Changes at the interface of a minibinder against a bacterial acyl-CoA thioesterase

The target is an acyl-CoA thioesterase from Bacteria, an enzyme of the family that cleaves the thioester bond of acyl-CoA molecules; the sequence shown may be one domain of it. The binder is a minibinder of 74 residues. The structures and the changes in binding described here are all computed, by a model that judges predicted interfaces, and none is measured.

Target sequence: MGVVYYANYLVWFEVGRADLMRALGRTYRQLEEDGVILPVIEAHCEYRQPARYDEEIEIRTTGEVLSPVRMKFKYDVVRRVDGAPIASGHTMHAAVDPRGKPTRLPEDLRKAFS

Starting design: QPPARITIEFPPLSEEKKEQILRAVRPVLERFARENGNVGFTLYFEGDTLEIVRPASDRLLRDIGDAVAEVLSQ

Predicted structure:
């Protein structure tokens, strides 16, 4: 029985998203160097329960390309030992160039998340 | 650009807790608005879901999340 707490689950979503991109050989910095920025345009977070201090948390993140210029990430934050839901949600992102004009997602991302 | 939208759904909250969340989040949105050309925003609860219309950014998401976590940890 551990102490429970509410965390900044939106930060945990960002961690999961960054980790997923890194696993594909990308960072947001590398995308920006290629002329692609992915600002968030929508976010949804469901607080299901507080986290427990003495239990390990897993952030499960998946990605989906919705169009040549739009991506969606889904998040499931769970307690590792039993998979109990802590938080869930999604973010929507639009690919833009440094001037804010819509631009195409790189081909490797489109292939990885198709 | 289309207006951004942020929604945060909670387990059942008392009206007092909802008021505390609004009081904690509004200054975050007001700062963001001032720093970004006085963009407008809408902030309200619909049931147990916090609704924020217009501004979104990773920085804003982090700041909103911090404000909410602080209220819920009281």
């Amino acid at each position: 029985m551990g102490v429970v707490y509410y965390a900044n689950y939106l930060v945990w979503f960002e961690v999961g998203r960054a980790d997923l991109m890194r696993a594909l050989g990308r960072t947001y910095r590398q995308l920006e160097e290629d002329g692609v920025i992915l600002p968030v345009i929508e976010a949804h977070c469901e607080y299901r329960q507080p986290a427990r201090y003495d239990e390990e948390i897993e952030i499960r993140t998946t990605g989906e390309v919705l169009s040549p210029v739009r991506m969606k990430f889904k998040y499931d934050v769970v307690r590792r030992v039993d998979g109990a839901p802590i938080a869930s949600g999604h973010t929507m992102h639009a690919a833009v160039d440094p001037r804010g004009k819509p631009t195409r997602l790189p081909e490797d991302l489109r292939k990885a998340f198709s | 650009q289309p207006p951004a939208r942020i929604t945060i759904e909670f387990p059942p909250l008392s009206e007092e807790k909802k008021e505390q969340i609004l009081r904690a989040v509004r200054p975050v949105l007001e700062r963001f608005a001032r720093e970004n050309g006085n963009v407008g925003f809408t902030l309200y609860f619909e049931g147990d879901t916090l609704e924020i219309v217009r501004p979104a950014s990773d920085r804003l998401l982090r700041d909103i999340g911090d404000a909410v976590a602080e209220v819920l940890s009281q």

The starting design meets the target with two elements. Its first strand, residues 5 to 9, pairs backbone to backbone with the target strand that runs from Ile41 to Tyr47. Its second helix lies across the target's Tyr5–Asn8 loop and the helix that carries Leu10, Val11, Glu14 and Arg17. Much of the contact is greasy: the binder's Ile8, Phe10, Pro11, Val68 and Leu72 all gather around the target's Tyr47, while its Leu61 covers Val40 and Ala43. Charged and polar contacts lie around this patch. Binder Arg62 forms a salt bridge with target Glu14, binder Asp58 forms one with target Arg17, and binder Asp66 hydrogen-bonds to target Asn8. Each variant below is built on the best design so far and replaces it only if its predicted binding is better.

The first variant combines P11T, in the loop after strand 1, A56V, in the loop before helix 2, and L61K and G65E, both on helix 2. Scoring of the four mutations against the target places the variant far below the best design so far, which stays the starting design. In that design Pro11 rests on target Tyr47, Leu61 covers Val40 and Ala43, and Ala56 and Gly65 make only light contact. The model cannot place the variant reliably, so its new contacts cannot be read. Putting charge at 61 and 65, beside greasy target residues, may contribute, but the four mutations are not separated.

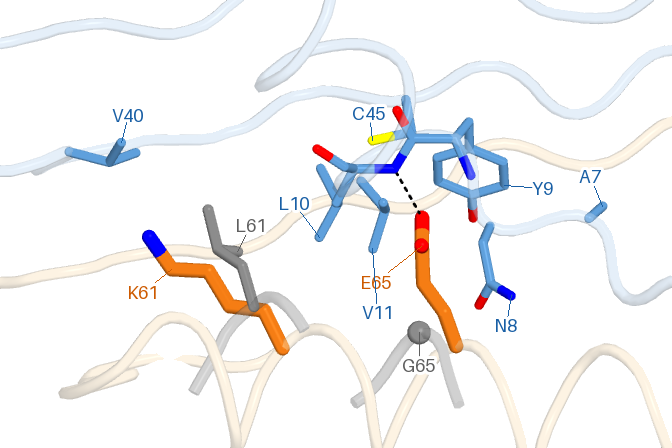
Close-up of L61K and G65E on the binder, with the old side chains in gray, the new ones in orange and target residues including Leu10, Val11 and Val40 in blue. These views use one predicted model apiece and draw its polar contacts as dashes; a bond that most other predictions lack is treated as absent in the text.

The next variant carries P2V, near the start of the chain, R5I, on strand 1, and L72E, on helix 2. The predicted change in binding is a large decrease, and the starting design is kept. Ile5 retains the backbone pairing of Arg5 with target Ile41 and Ala43. At position 72, Leu touches both Tyr6 and Tyr47 of the target, whereas Glu touches only Tyr6. The side chain of binder Thr7 also loses its hydrogen bond to the backbone of Ala43, though Ile8 gains contact with Cys45. A charged group in place of a greasy one at 72 is a plausible cost, but the mutations come together and none can be singled out.

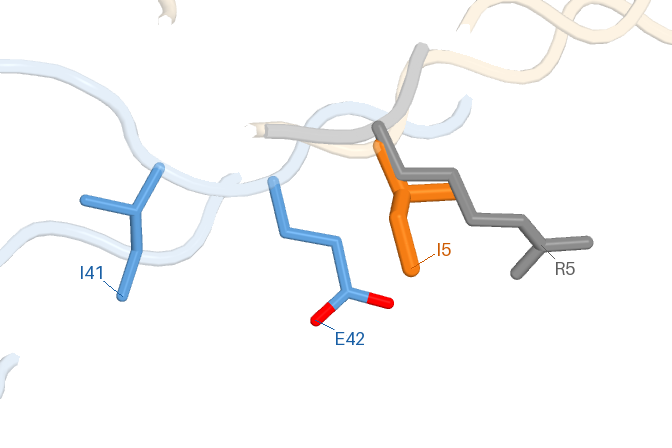
Close-up of R5I on the binder beside Ile41 and Glu42 of the target.

A single mutation follows on strand 1: E9D. Should the binder carry it, its affinity for the target is expected to fall, so the best design so far does not change. Both acids keep the backbone pairing with target Cys45 and Tyr47, and both sit near Glu46, which has the same charge. The shorter Asp adds a hydrogen bond to His44 and rests against it. Elsewhere, the Thr7 side chain loses its bond to the backbone of Ala43. On balance these contacts do not account for the predicted drop.

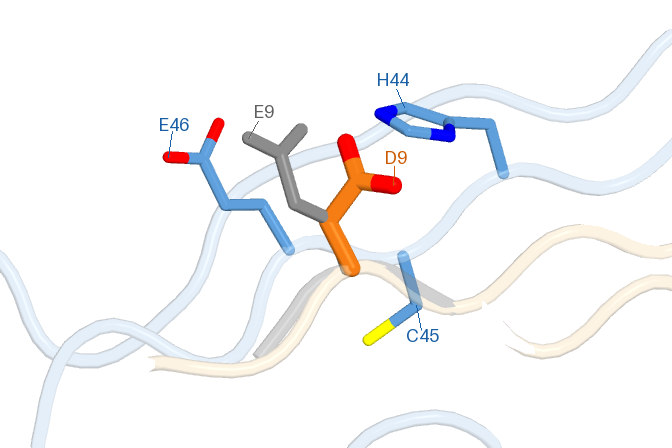
Close-up of E9D on the binder beside His44, Cys45 and Glu46 of the target.

The next variant has the mutation G65L, on helix 2. Following this change, the binder is predicted to bind the target much less tightly, and the starting design remains the reference. Gly65 lies lightly against target Asn8, Leu10 and Tyr47. Leu65 makes firmer contact with Leu10, but Ile6 loses its contact with Ala43, and the Thr7 side chain loses its hydrogen bond to the Ala43 backbone. Asp58 moves out of reach of the like-charged Glu14, and its side chain bonds to the backbone of Val40. A likely reading is that the helix runs too close to the target here for a large side chain, which disturbs its neighbors.

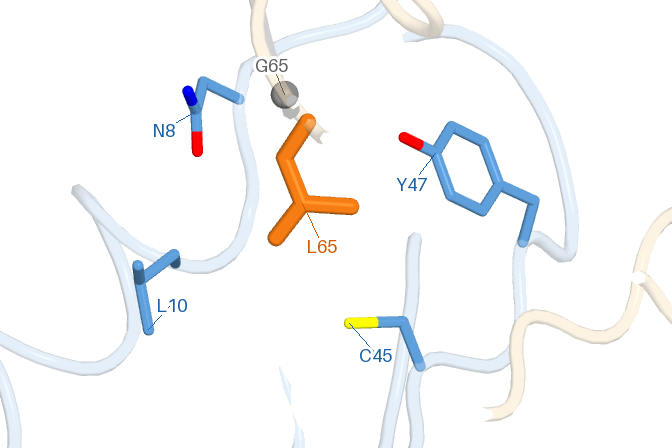
Close-up of G65L on the binder beside Asn8, Leu10, Cys45 and Tyr47 of the target.

A56F is tried next, alone, in the loop before helix 2. The model expects it to weaken the interface with the target, and the starting design is retained. Ala56 only grazes target Val40, while Phe56 covers both Val40 and Ile41, and binder Leu61 gains contact with Leu10. Against this, the Thr7 side chain again loses its bond to the Ala43 backbone. The greasy contact grows while the predicted binding falls, so the contacts do not explain the result.

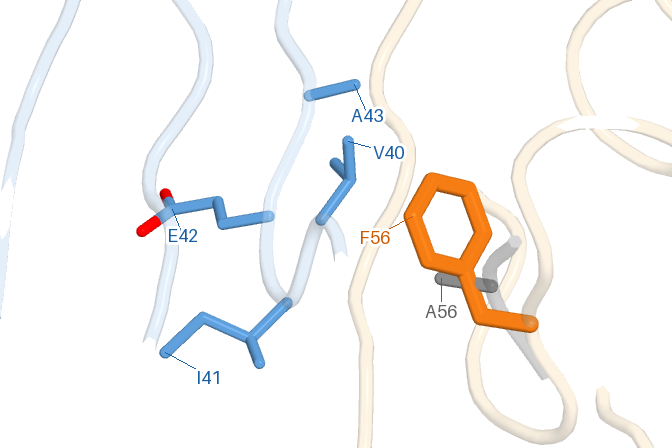
Close-up of A56F on the binder beside Val40, Ile41, Glu42 and Ala43 of the target.

The next variant joins I8Y on strand 1, F10A in the loop after it, and V68E and S73Q on helix 2. For the binder carrying all four, association with the target is predicted to be strongly disfavored relative to the best design so far, still the starting design. Ile8, Phe10 and Val68 all lie against target Tyr47, and Ser73 sits near Tyr6. The model finds no placement it trusts for the variant, so no new contacts can be described. Removing an aromatic ring at 10 and adding a charge at 68 could both thin the greasy cover over Tyr47, but the shares of the four mutations are unknown.

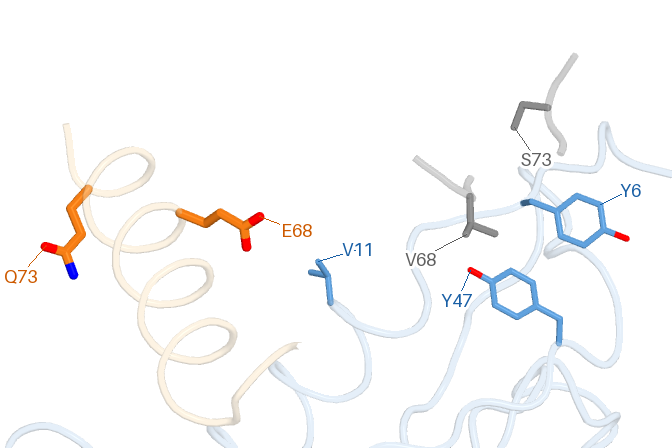
Close-up of V68E and S73Q on the binder, the variant laid onto the earlier design's pose, beside Tyr6, Val11 and Tyr47 of the target.

P3K, near the start of the chain, is then combined with R62I, V68R and A69L, all on helix 2. Scoring of this variant places it far below the best design so far, which is unchanged. Before the change, Arg62 pairs with target Glu14, touches Val11 and hydrogen-bonds through its backbone to Asn8. Val68 covers Tyr47, while Pro3 and Ala69 make slight contacts. Once more the variant's pose is too uncertain to read. Ile62 cannot form a salt bridge and Arg68 brings charge to a greasy site, so either may contribute, though neither is isolated.

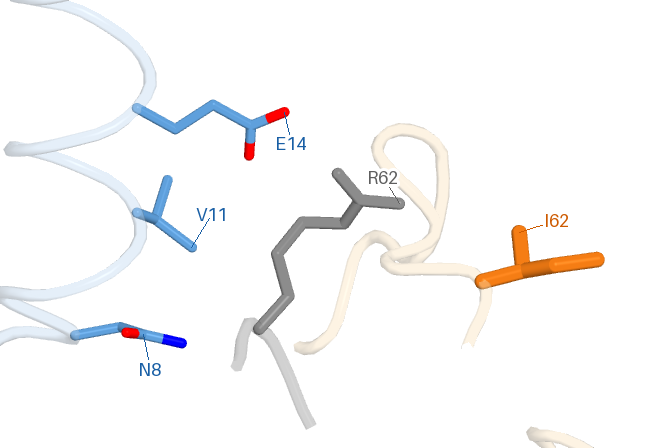
Close-up of R62I on the binder, the variant laid onto the earlier design's pose, beside Asn8, Val11 and Glu14 of the target.

Strand 1 is revisited with one mutation, R5K. The predicted change in binding is an increase, and this variant becomes the best design so far. Lys5 keeps the backbone hydrogen bonds that Arg5 makes with target Ile41 and Ala43, and no other contact changes. The mutation also preserves the positive charge. The listed contacts therefore give no reason for the gain.

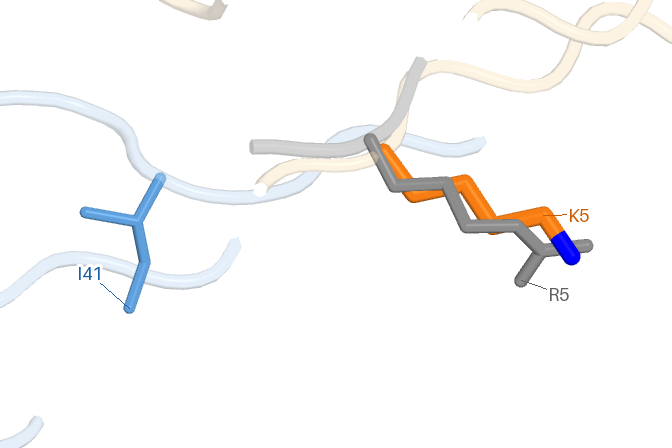
Close-up of R5K on the binder beside Ile41 of the target.

The following variant brings together E9D on strand 1, I21L on helix 1, F45M on strand 2 and S73N on helix 2. Should the binder carry all four, its affinity for the target is expected to rise, and the variant is carried forward. Asp9 keeps its strand pairing and adds a hydrogen bond to target His44. Asn73 turns a slight contact with Tyr6 into a firmer one, and its side chain hydrogen-bonds to the Tyr6 backbone. Ile8 also reaches Cys45, while Ala69 loses contact with Ala7. Residues 21 and 45 do not touch the target. The new polar contacts may help, but E9D alone is predicted to weaken the starting design, so the gain cannot be assigned to any one mutation.

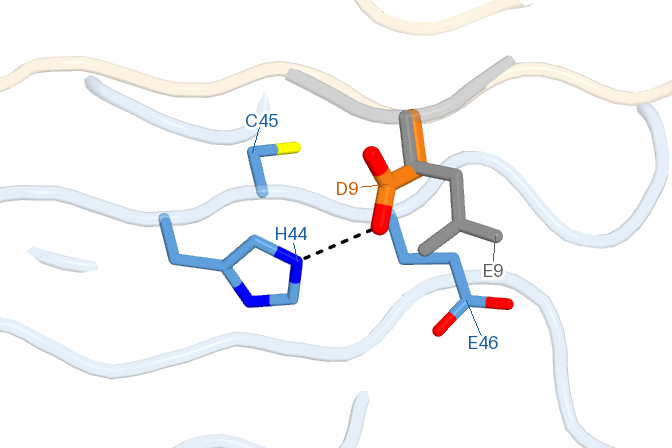
Close-up of E9D on the binder beside His44, Cys45 and Glu46 of the target.

Three mutations on helix 2 come next: R62I, D66N and L72W. Following them, the binder is predicted to bind the target much less tightly, so the previous design is kept. Ile62 retains the backbone bond to target Asn8 and the contact with Val11 but loses the salt bridge with Glu14. Asn66 still bonds to Asn8. Trp72 leaves Tyr6, stays on Tyr47 and extends to Gln49 and Pro50. The Asn73 side chain loses its bond to the Tyr6 backbone, Ile8 loses Cys45, and Asp9 is no longer close to Glu46. The lost salt bridge is a plausible part of the cost, but the mutations are not separated.

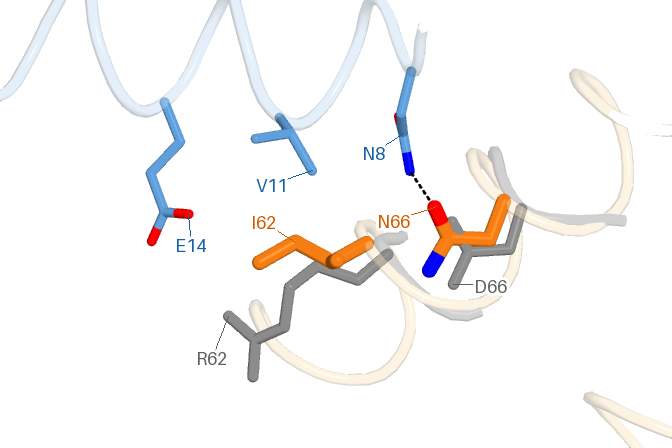
Close-up of R62I and D66N on the binder beside Asn8, Val11 and Glu14 of the target.

P11I is tested alone, in the loop after strand 1. The model expects it to weaken the interface with the target, and the best design so far stands. Pro11 rests on target Tyr47; Ile11 leaves that ring and lies against Arg48 instead. Trading an aromatic neighbor for a charged one probably suits a greasy side chain less well.

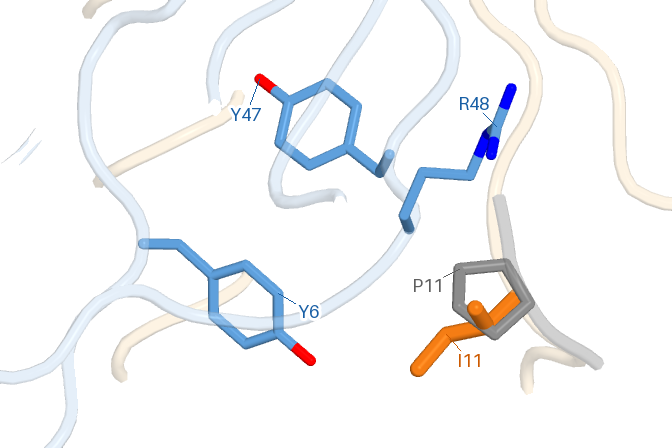
Close-up of P11I on the binder beside Tyr6, Tyr47 and Arg48 of the target.

D66N now appears by itself on helix 2. For the binder carrying it, association with the target is predicted to be on par with the best design so far, which is kept. Asp66 and Asn66 both hydrogen-bond to target Asn8. The negative charge thus seems to matter little here, as long as a side chain of this size can still form the bond.

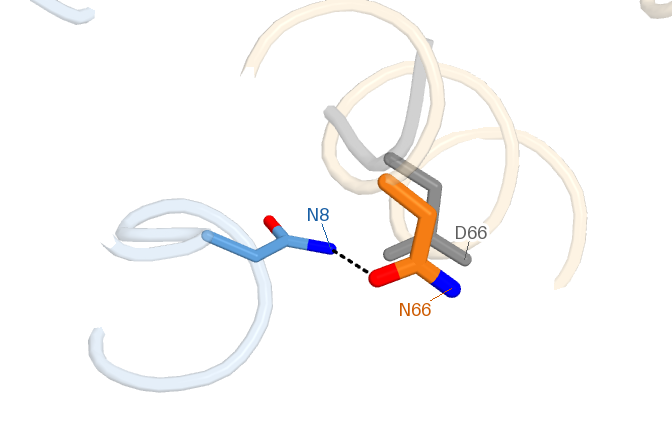
Close-up of D66N on the binder beside Asn8 of the target.

The next variant carries I8E, in the middle of strand 1. Scoring of this mutation against the target places it far below the best design so far, which does not change. Ile8 touches target Cys45 and Tyr47. Glu8 keeps Tyr47 and gains a hydrogen bond to it, but loses Cys45. The likely reason is that burying a negative charge in a greasy patch costs more than one hydrogen bond returns.

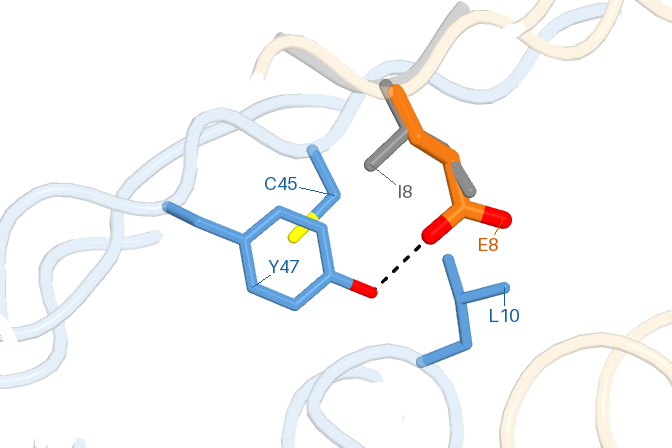
Close-up of I8E on the binder beside Leu10, Cys45 and Tyr47 of the target.

A4Y is placed in the loop just before strand 1. The predicted change in binding is a decrease, and the best design so far is retained. Ala4 lies against target Ile41, and so does the much larger Tyr4. The bulky ring reaches no further target residue, but nothing in the contacts shows why it should do harm.

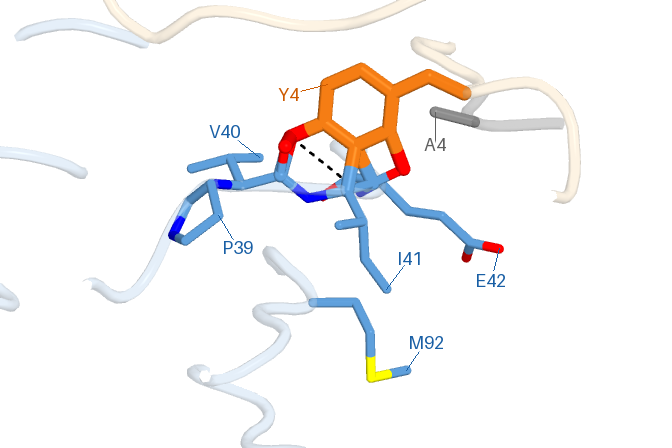
Close-up of A4Y on the binder beside target residues including Pro39, Val40, Ile41 and Met92.

The variant that follows combines T7S and I8L on strand 1 with L43I on strand 2. Should the binder carry the three, its affinity for the target is expected to rise, and it becomes the best design so far. Ser7 keeps the backbone pairing with target Ala43 and Cys45. Leu8 stays on Tyr47 and exchanges Cys45 for Leu10. Asp9 is no longer listed close to the like-charged Glu46, and residue 43 does not touch the target. Greasy contact between Leu8 and Leu10 may favor the variant, but the three mutations are not tested apart.

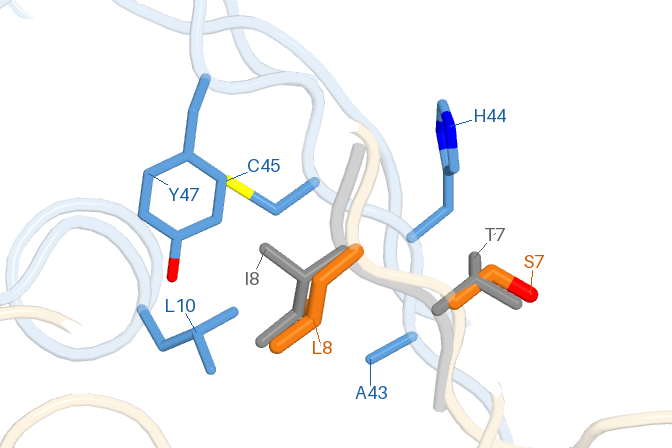
Close-up of T7S and I8L on the binder beside Leu10, Ala43, His44, Cys45 and Tyr47 of the target.

F32H changes one residue on helix 1, away from the interface. Following it, the binder is predicted to bind the target more tightly, and the mutation is carried forward. Neither Phe32 nor His32 touches the target, and no other contact changes. Any real effect would have to be indirect, and the contacts do not reveal one.

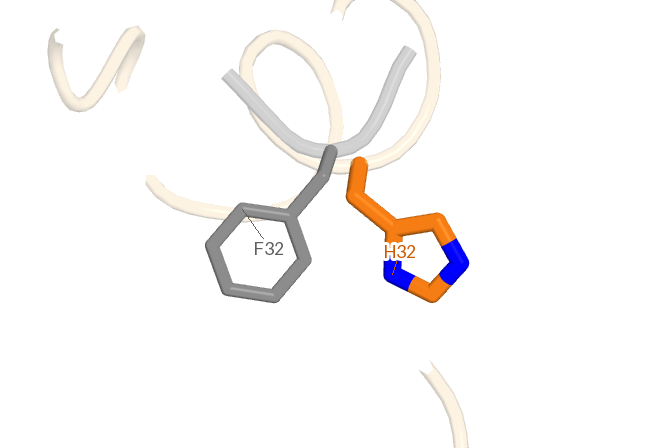
Close-up of F32H on the binder, with no target residue close enough to be drawn.

The next variant combines D9Q on strand 1, A56G in the loop before helix 2 and D58Y at the start of that helix. The model expects the trio to weaken the interface with the target, and the best design so far is kept. Gln9 holds the strand pairing and the contact with target Glu46 but loses the hydrogen bond to His44, while Ser7 gains bonds to His44. Gly56 gives up Val40. Tyr58 loses the salt bridge with Arg17, moves off the like-charged Glu14 and settles on Pro39. Losing a pair of opposite charges is a plausible cost, though it cannot be separated from the other two changes.

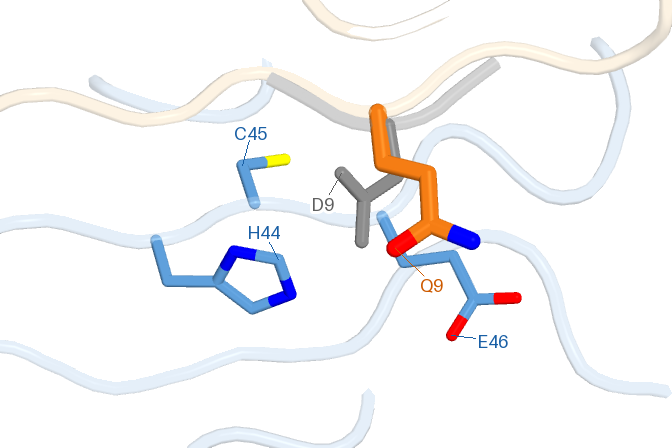
Close-up of D9Q on the binder beside His44, Cys45 and Glu46 of the target.

Position 8 is changed again, this time by L8K. For the binder carrying this mutation, association with the target is predicted to be strongly disfavored relative to the best design so far, which remains in place. Leu8 covers target Leu10 and Tyr47. With Lys8 the model no longer settles on a trustworthy pose, so the new contacts stay unknown. The probable cause is a positive charge in a greasy pocket, in line with the outcome for Glu at the same position.

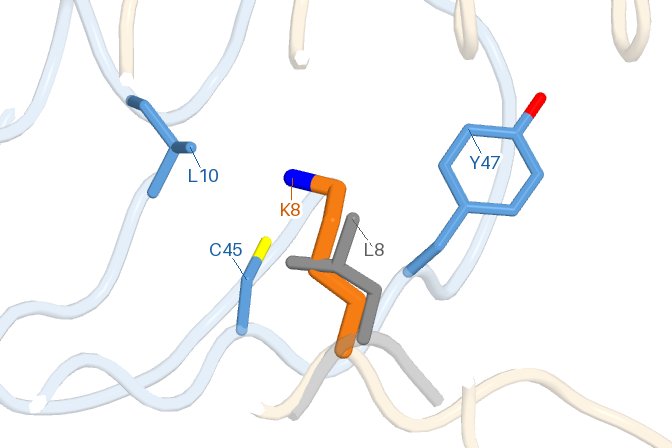
Close-up of L8K on the binder beside Leu10, Cys45 and Tyr47 of the target.

A69D is made on helix 2, where the helix passes the target's Tyr5–Asn8 loop. Scoring of this mutation places it far below the best design so far, which is again unchanged. Ala69 makes only slight contact with target Tyr6, Ala7 and Asn8. Asp69 sits more firmly against Tyr6 and Ala7, and its side chain hydrogen-bonds to the backbone of Asn8. The contacts improve on paper, so they do not explain the fall; the cost of crowding a charge into this close spot is one possibility.

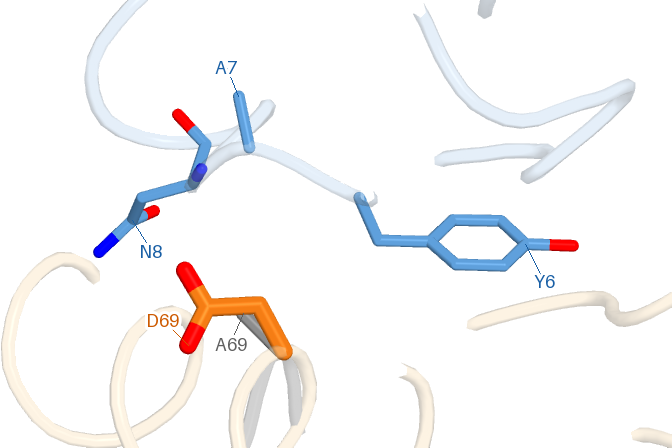
Close-up of A69D on the binder beside Tyr6, Ala7 and Asn8 of the target.

The overall best is therefore the design that gained F32H. It differs from the starting design by R5K, T7S, I8L, E9D, I21L, F32H, L43I, F45M and S73N, and it is predicted to bind the target far better than the start does.

Final design: QPPAKISLDFPPLSEEKKEQLLRAVRPVLERHARENGNVGFTIYMEGDTLEIVRPASDRLLRDIGDAVAEVLNQ

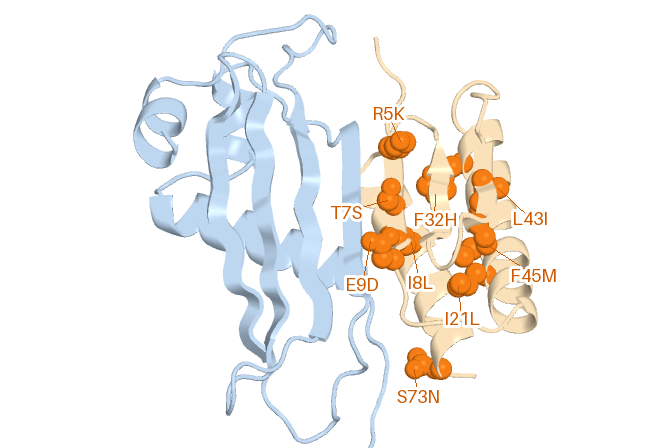
The whole final complex, with the target in pale blue, the binder in pale orange and the side chains that differ from the start as orange spheres.

Taken together, the predictions favor a binder that pairs a strand with the target's Ile41–Tyr47 strand and lays a helix over its Tyr5–Asn8 loop and Leu10–Arg17 helix. At the center, position 8 needs a medium-sized greasy side chain: Ile and Leu both serve, while Glu and Lys, each tested alone, are predicted to cost a great deal. Pro is preferred to Ile at 11. Phe10, Leu61, Val68 and Leu72 complete the greasy cover over Tyr47, Val40, Ala43 and Tyr6, although their replacements appear only in groups, so the need for each is less certain.

Where the binder runs close to the target, small residues are favored. Gly65 is preferred to Leu and Ala69 to Asp, both by a wide margin, while Ala4 is preferred to Tyr and Ala56 to Phe.

Around the edge, polar and charged partners appear useful. Arg62 facing Glu14 and Asp58 facing Arg17 are kept in the best design, and the variants that lose either salt bridge are predicted to be weaker, always with other mutations present. Position 66 accepts Asp or Asn, both bonding to Asn8. Asn73 and Asp9 add hydrogen bonds to Tyr6 and His44, but their value is unproven, since they succeed only in company and E9D fails alone on the starting design. Lys is favored over Arg at 5, and His over Phe at 32, for reasons the contacts do not show. What the predictions most clearly advise against is charge at position 8 or 69, and bulk at position 65.